The target, a DUF4926 domain-containing protein: MSRVSDRPQTAVPSACHIQLAEVMELNDPNQAWQVRSGTVVLCRIVDGVQQCFFTAHAGEVIFGVPTQDSELVAIAIEPATITAIS

The starting binder, an antibody Fv: VH: EVQLVQSGAEVKKPGSSVKVSCKASGGTFLKSLISWVRQAPGQGLEWMGVILIIVDMTNYAQKFQGRVTITADESTSTAYMELSSLRSEDTAVYYCARADNRSYTLDSWGQGTLVTVSS VL: NFMLTQPHSVSESPGKTVTISCTRSSGSIGSDSVQWYQQRPGSAPTTVIYENSKRPSGVPDRFSGSIDSSSNSASLTISGLKTEDEADYYCQSSDISPMLIVFGGGTKLTVL

Computed backbone of the complex, before any changes:
């Protein structure tokens, strides 16, 4: 009996490799990411001014936010692999 | 293509400081790693430190820890290296170089700045 | 922390092949990319090999790079030697965390 997965296809992890100094936008409040390896820094950008406020290491989860007056980004300070999670 | 242009040669007295500039053009300065490398006359290349500009994060070679400060000014696309408490053995050509963010390949080099420390 | 050791000098005749070694003191040579730089007198270094074996645009294919995990070393090989190849050659590797760059001591190549 073949069984189709009862999980949404968006629950299948897709791995992204972020090179050192590369920027990932976190502008979807419905999307979370898990750091699998490496290190990223979370920064917000308000009126073109960047303020970095949190360092995320392997195992930690990062959430997106709606962008109305600011942007949230993750910046790799060590080559990183991250995966989408639901 | 990134091009790096450094400030001119300097003559300094022992005990003083020097600040060498490195202006970048033709690339994305914010996403750059800028490394500083010196070479004393007749000697090999000696790594001093690096700055990851986008987050203003630095790392220095242990030999220079406490004497070297590497900074960047995004508005002018310029990196700086300041070396304090100069001694005659600090006489060298000082290079800035852009490090590739994947392999740390130094893929663009400034022309070098001769710093002479003499009494 | 690791060191990269190169021979102080090598020499060979025009048209022949030379190999310059670069031995890593601790950790695996394959853990981090190895680069090679050529420096002529009075000039800044230029890249001749990056990522172990790749050549930048404009570098002749007679320049080649390799690594050997059994001897824990990298090699720069220059075939068909020309007098313009006479220069100093440096190997370089890094530790990306915490952003550490390591140079070999350099090798003076003489083309006789």
């Amino acid at each position: 009996m073949s069984r189709v997965s009862d999980r949404p296809q968006t629950a299948v992890p897709s791995a992204c490799h972020i090179q050192l100094a590369e920027v990932m936008e976190l502008n979807d409040p419905n999307q979370a990411w898990q750091v699998r390896s490496g290190t990223v820094v979370l920064c917000r950008i308000v009126d073109g001014v960047q303020q970095c406020f949190f360092t995320a290491h392997a195992g930690e989860v990062i959430f997106g936010v709606p962008t109305q007056d600011s942007e949230l980004v993750a910046i790799a300070i060590e080559p990183a692999t991250i995966t989408a999670i639901s | 293509e990134v091009q790096l242009v450094q400030s001119g040669a300097e003559v300094k007295k022992p005990g003083s400081s020097v600040k060498v500039s490195c202006k970048a053009s033709g690339g994305t300065f914010l996403k750059s790693l800028i490394s500083w490398v010196r070479q004393a006359p007749g000697q090999g290349l000696e790594w001093m430190g690096v700055i990851l500009i986008i987050v203003d994060m630095t790392n220095y070679a242990q030999k220079f820890q406490g004497r070297v400060t590497i900074t960047a000014d995004e508005s002018t696309s310029t990196a700086y290296m300041e070396l304090s408490s100069l001694r005659s053995e600090d006489t060298a050509v000082y290079y800035c170089a852009r490090a590739d963010n994947r392999s740390y390949t130094l893929d663009s080099w400034g022309q070098g700045t001769l710093v002479t420390v003499s009494s | 922390n690791f060191m990269l050791t190169q021979p102080h000098s090598v020499s060979e005749s025009p048209g022949k092949t030379v190999t310059i070694s670069c031995t890593r003191s601790s950790g695996s040579i394959g853990s981090d990319s190895v680069q090679w730089y050529q420096q002529r007198p009075g000039s800044a270094p230029t890249t001749v090999i990056y990522e172990n074996s790749k050549r930048p645009s404009g570098v002749p294919d007679r320049f080649s790079g390799s690594i050997d995990s059994s001897s824990n070393s990298a090699s720069l090989t220059i075939s068909g030697l020309k007098t313009e190849d006479e220069a100093d050659y440096y190997c370089q590797s890094s530790d990306i965390s915490p952003m550490l760059i390591v140079f070999g001591g350099g090798t003076k190549l003489t083309v006789l």

Binder residues are marked VH or VL and numbered sequentially along each chain, while target residues carry no prefix. All structures and binding effects here were computed, and only experiments could confirm them.

The starting site was a largely hydrophobic patch of strands and loops. VH L33, L52, N101 and Y104 gathered around the target's L20, while CDR-H2 covered A21, I75 and I77. VH R102 lay against Q19, and CDR-L3 reached E78 and P79.

## Round 1: VH I54W

Variant VH I54W was predicted to lower affinity sharply and was dropped. In CDR-H2, the isoleucine had rested on A21 and I75 while its backbone hydrogen-bonded to Q50. Tryptophan gave no reliable model of the complex, perhaps because its double ring was too bulky to fit against these strands.

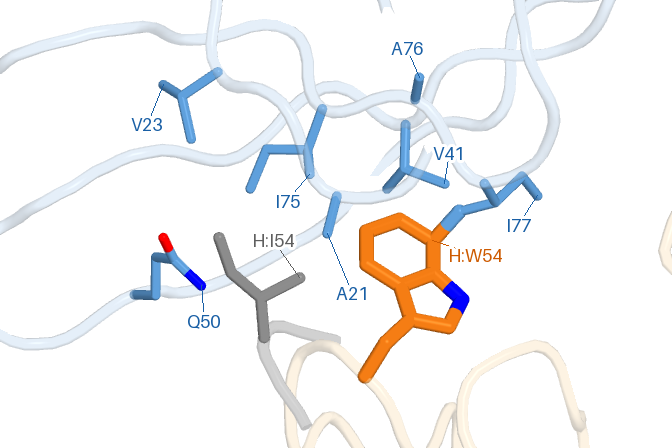
VH I54W, with the old side chain gray, the new one orange, and target residues including A21, Q50 and I75 blue. Dashes in these pictures mark polar contacts in a single prediction; some don't hold up in repeat predictions, and the text doesn't count them.

## Round 2: VL M99F

For the binder carrying VL M99F, predicted association was favored over the starting design. The methionine in CDR-L3 had made no lasting contact, whereas phenylalanine settled against L20. A rigid, flat ring plausibly covered that leucine better than a flexible chain could. This became the running best.

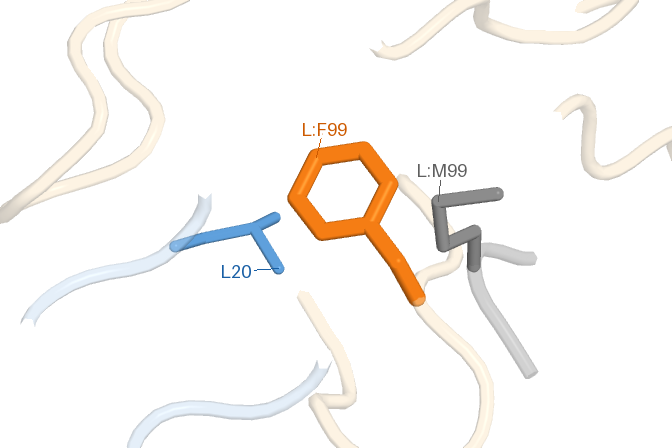
VL M99F beside the target's L20.

## Round 3: VL N52D

What VL N52D produced was essentially unaltered predicted binding, so it was set aside. Neither asparagine nor aspartate at this CDR-L2 position engaged the target. A salt bridge appeared between VH R102 and E22, without evident benefit.

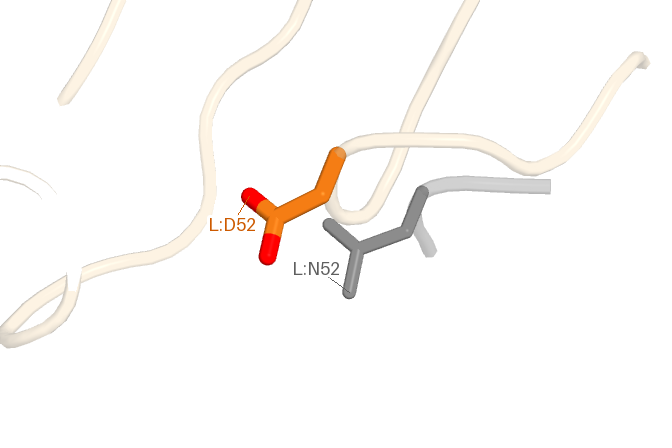
VL N52D, with no target residue close enough to draw.

## Round 4: VL N52D/I96R

Variant VL N52D/I96R was predicted to enhance affinity, and both changes were kept. VL D52 still made no steady contact. At VL 96, isoleucine had leaned on P79, while arginine lay along Q19 and hydrogen-bonded to it, a natural pairing for a long polar side chain. Since VL N52D alone had been neutral, arginine probably drove the gain.

The binder also shifted. VH L30 met I45 and Q50, and VH K31 met V23, while VH L33 and L52 left L20 and VH I54 left A21.

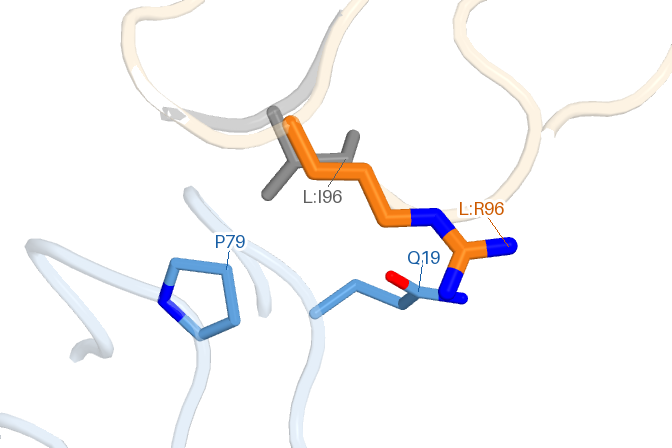
VL I96R with Q19 and P79, the old binder superimposed on the new pose.

## Round 5: VH L33M

With VH L33M, modelled association was on par with the running best, and leucine stayed. Both side chains touched A21 from CDR-H1, suggesting that either medium-sized hydrophobic residue could cover its methyl group.

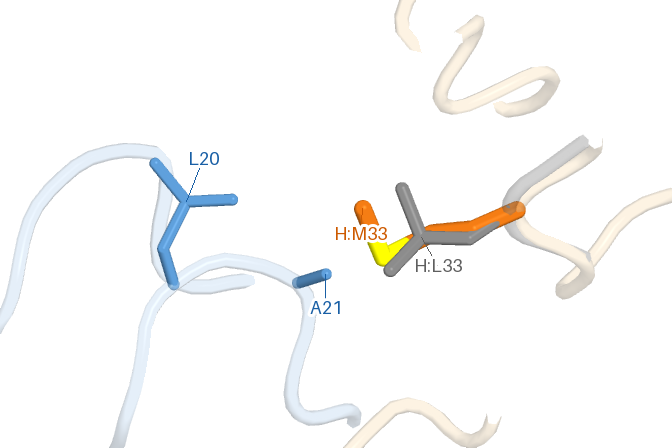
VH L33M near the target's L20 and A21.

## Round 6: VL P98I

VL P98I produced tighter predicted binding and joined the running best. Proline had made no stable contact, and isoleucine only grazed L20. However, VH Y104 and VL F99 both gained contact with A21. The benefit may therefore have been indirect, with CDR-L3 settling differently once free of proline's backbone constraint.

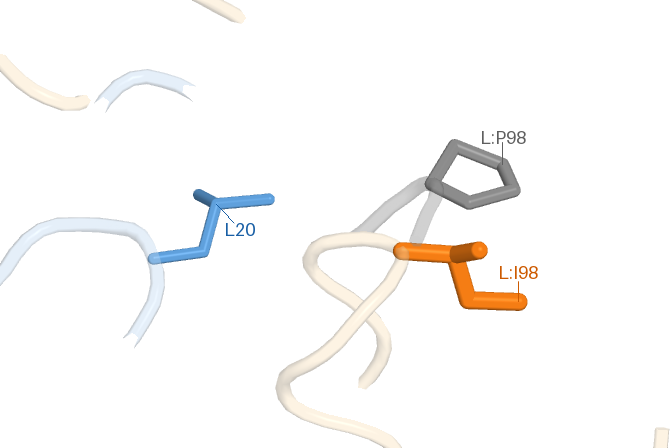
VL P98I next to the target's L20.

## Round 7: VL R96Y

Variant VL R96Y was computed to be affinity-enhancing and was carried forward. Tyrosine lay against Q19, as arginine had, but its surroundings adjusted. VH R102 gained hydrogen bonds to the backbone of H17 and, through its own backbone, to Q19. VH N101 reached E22, while VL F99 lost A21. The stiffer ring may have helped seat neighboring CDR-H3.

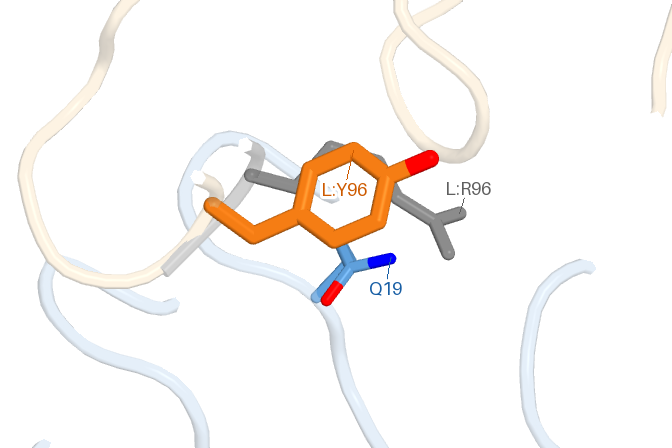
VL R96Y alongside the target's Q19.

## Round 8: VH L30I

For VH L30I, predicted association matched the running best, which kept its leucine. Both isomers covered I45 and Q50, so branching seemed to matter little here. VH K31 picked up I45 as VH N101 let go of E22.

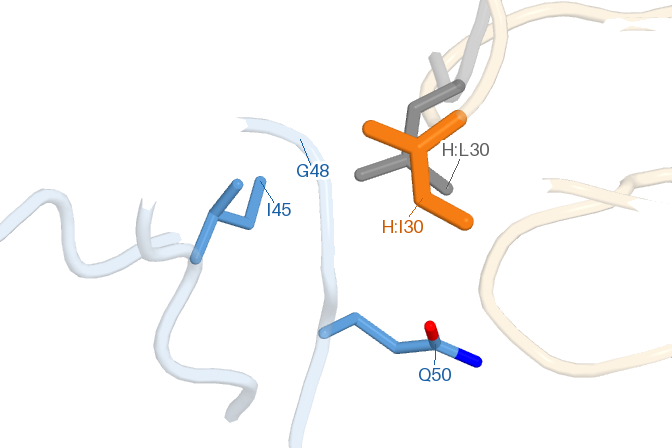
VH L30I with the target's I45, G48 and Q50.

## Round 9: VH V55I

VH V55I left computed binding about the same and was not retained. Valine had touched V41, and the longer isoleucine touched I75, apparently an even trade of hydrophobic partners. Elsewhere, VH M57 and VL F99 gained A21, and VH N101 lost E22.

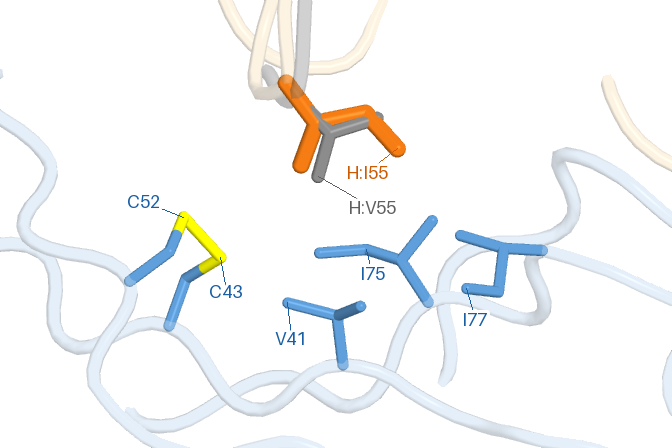
VH V55I among target residues including V41, I75 and I77.

## Round 10: VH N101I

Variant VH N101I was predicted to be strongly affinity-lowering and was discarded. This CDR-H3 asparagine had hydrogen-bonded to the backbone of A21 while nestling against A21 and E22. The variant could not be placed on the target with confidence. Isoleucine's side chain cannot form that bond, a likely reason for the loss.

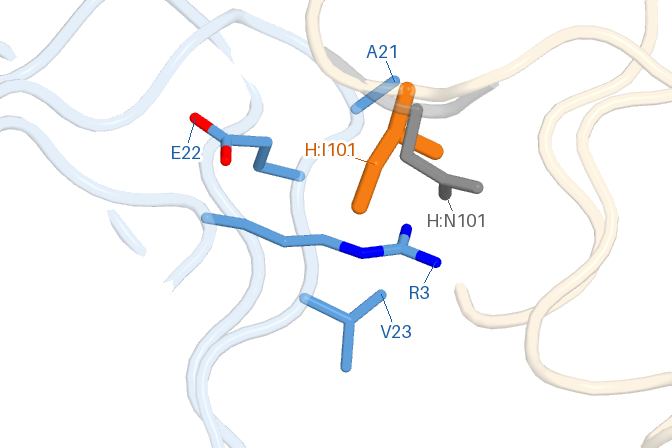
VH N101I overlaid on the earlier pose, near A21, E22 and V23.

## Round 11: VH L30A/VL Y96R

For the binder carrying VH L30A/VL Y96R, predicted association was heavily disfavored, and the running best stood. Alanine kept Q50 but no longer reached I45. Arginine stayed on Q19, yet VH R102 lost its bond to H17. VH K31 also slid from V23 to I45. Both changes may have contributed, since one shrank a hydrophobic contact and the other undid round 7.

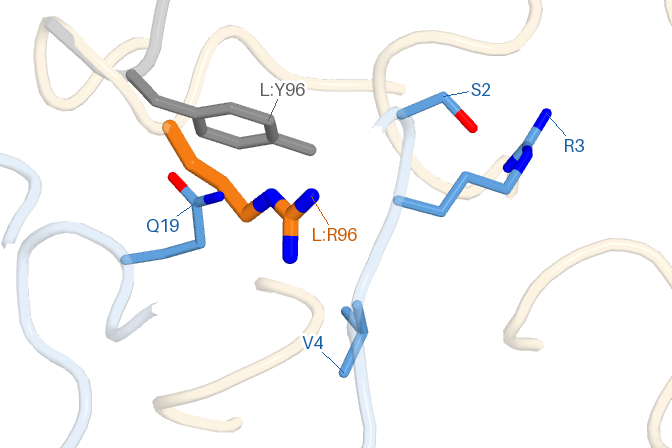
The VL Y96R change, with the target's S2, R3, V4 and Q19.

## Round 12: VH L30S

What VH L30S produced was much weaker predicted binding, so leucine remained. Serine held neither I45 nor Q50, and the binder adopted a different pose. Given that isoleucine had been tolerated, this position appeared to need enough nonpolar bulk to reach I45.

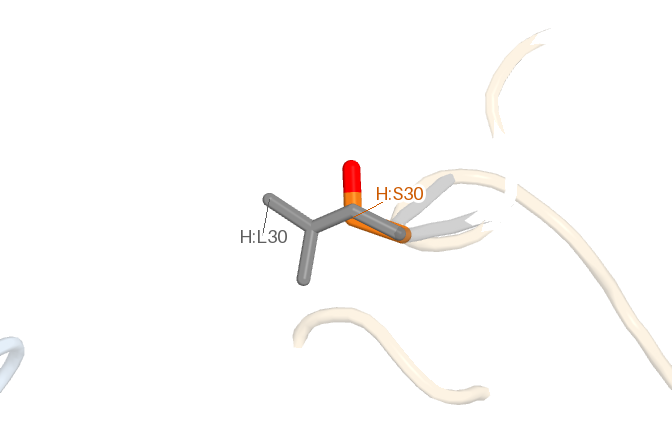
VH L30S, the old binder superimposed on the new pose, with no target residue close enough to draw.

## Round 13: VH I54L/Y104M

Variant VH I54L/Y104M was modelled as greatly lowering affinity, and neither change was kept. Leucine preserved the packing against C43, Q50 and I75 and added I45, but the backbone hydrogen bond to Q50 disappeared. Methionine made no lasting contact where tyrosine had bonded to the backbone of L20. VH K31 also lost V23, and VH R102 lost H17. The missing hydrogen bonds may explain the drop, though neither change was tested alone.

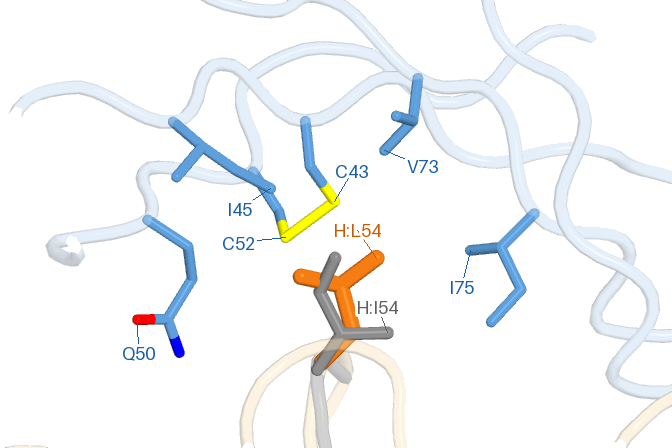
The VH I54L change, with target residues including C43, I45, Q50 and I75.

## Round 14: VH L52W/N101I

With VH L52W/N101I, computed association fell far below the running best, and the pair was rejected. Both original residues had contacted A21, and no dependable pose emerged without them. VH N101I had been very damaging by itself, so the effect of tryptophan remained unknown.

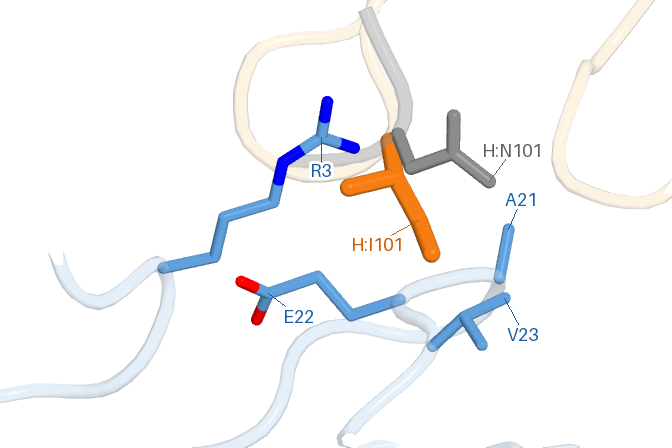
The VH N101I change overlaid on the earlier pose, with R3, A21, E22 and V23.

## Round 15: VH K31V/L52I

VH K31V/L52I produced far weaker predicted binding and was dropped. Lysine had lain across V23 and formed salt bridges with E25 and E71, while leucine had touched A21. The variant's placement was too uncertain to read contacts from. Losing a positive charge beside the glutamates was a plausible cause, but the altered branching at VH 52 could also have mattered.

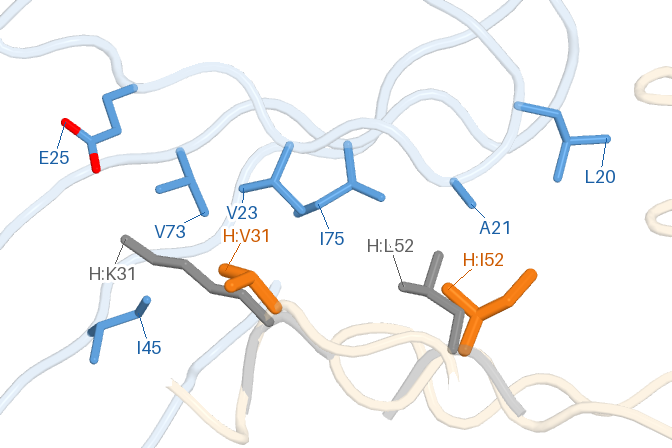
VH K31V/L52I overlaid on the earlier pose, near A21, V23 and E25.

## Round 16: VL Y96H

Variant VL Y96H was predicted to preserve affinity, and tyrosine stayed. Histidine also rested on Q19, consistent with a preference for a flat ring here. VH V55 gained I75, while VH N101 lost E22 and the backbone of VH R102 released Q19, at no apparent net cost.

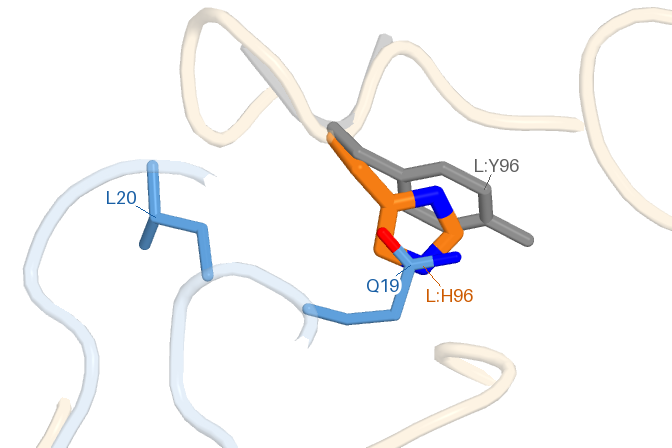
VL Y96H beside the target's Q19 and L20.

## Round 17: VH R102W

For VH R102W, predicted association was strongly disfavored relative to the running best, so arginine remained. It had formed a salt bridge with E22 and hydrogen bonds with H17 and Q19, whereas uncharged tryptophan merely leaned on Q19. The binder shifted, taking VH L30 off I45 and Q50 and VH K31 off V23. Arginine's polar network had probably helped fix the whole orientation.

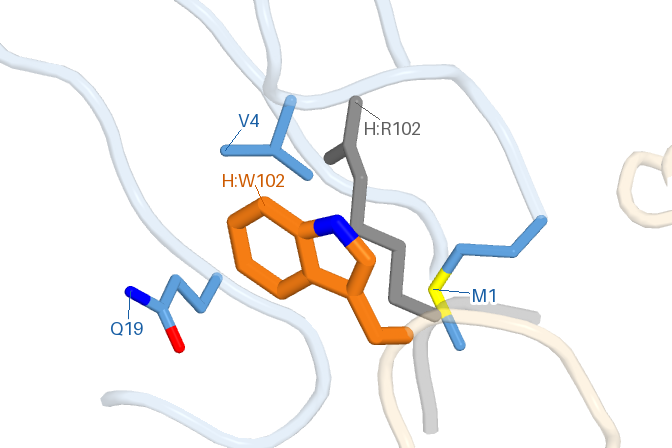
VH R102W with M1, V4 and Q19, the old binder superimposed on the new pose.

## The overall best

The design from round 7 ranked highest, with predicted binding far better than at the start. It carried VL N52D/I96Y/P98I/M99F and an unchanged VH.

Its sequence: VH: EVQLVQSGAEVKKPGSSVKVSCKASGGTFLKSLISWVRQAPGQGLEWMGVILIIVDMTNYAQKFQGRVTITADESTSTAYMELSSLRSEDTAVYYCARADNRSYTLDSWGQGTLVTVSS VL: NFMLTQPHSVSESPGKTVTISCTRSSGSIGSDSVQWYQQRPGSAPTTVIYEDSKRPSGVPDRFSGSIDSSSNSASLTISGLKTEDEADYYCQSSDYSIFLIVFGGGTKLTVL

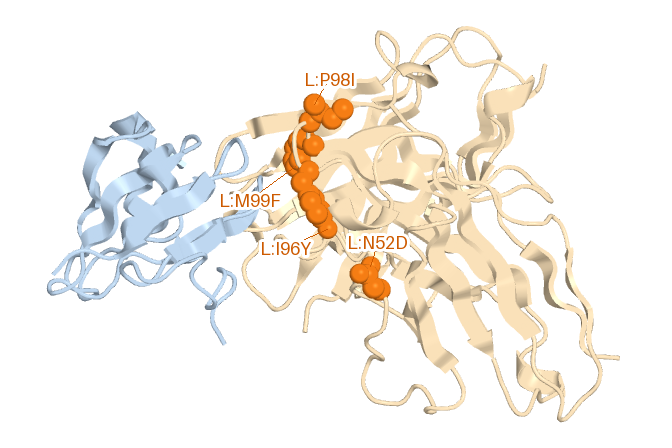
The final complex, with the target pale blue, the binder pale orange, and side chains that differ from the start as orange spheres.

## What this target wants

Along the target's H17 to E22 stretch, the predictions favored polar partners from CDR-H3: asparagine at VH 101 for the A21 backbone, and arginine at VH 102 for E22 and the H17 backbone. VH Y104 at the L20 backbone and VH K31 beside E25 and E71 also looked worth keeping, though each was changed only as part of a pair.

On the hydrophobic strands, they favored medium-sized aliphatic residues: leucine or isoleucine at VH 30, leucine or methionine at VH 33, isoleucine at VH 54, and valine or isoleucine at VH 55. In CDR-L3, they preferred tyrosine or histidine at VL 96 against Q19, isoleucine over proline at VL 98, and phenylalanine at VL 99 against L20.

The changes to avoid, by these predictions, were tryptophan at VH 54, a small side chain at VH 30, and hydrophobic replacements for the hydrogen-bonding residues at VH 101 and 102.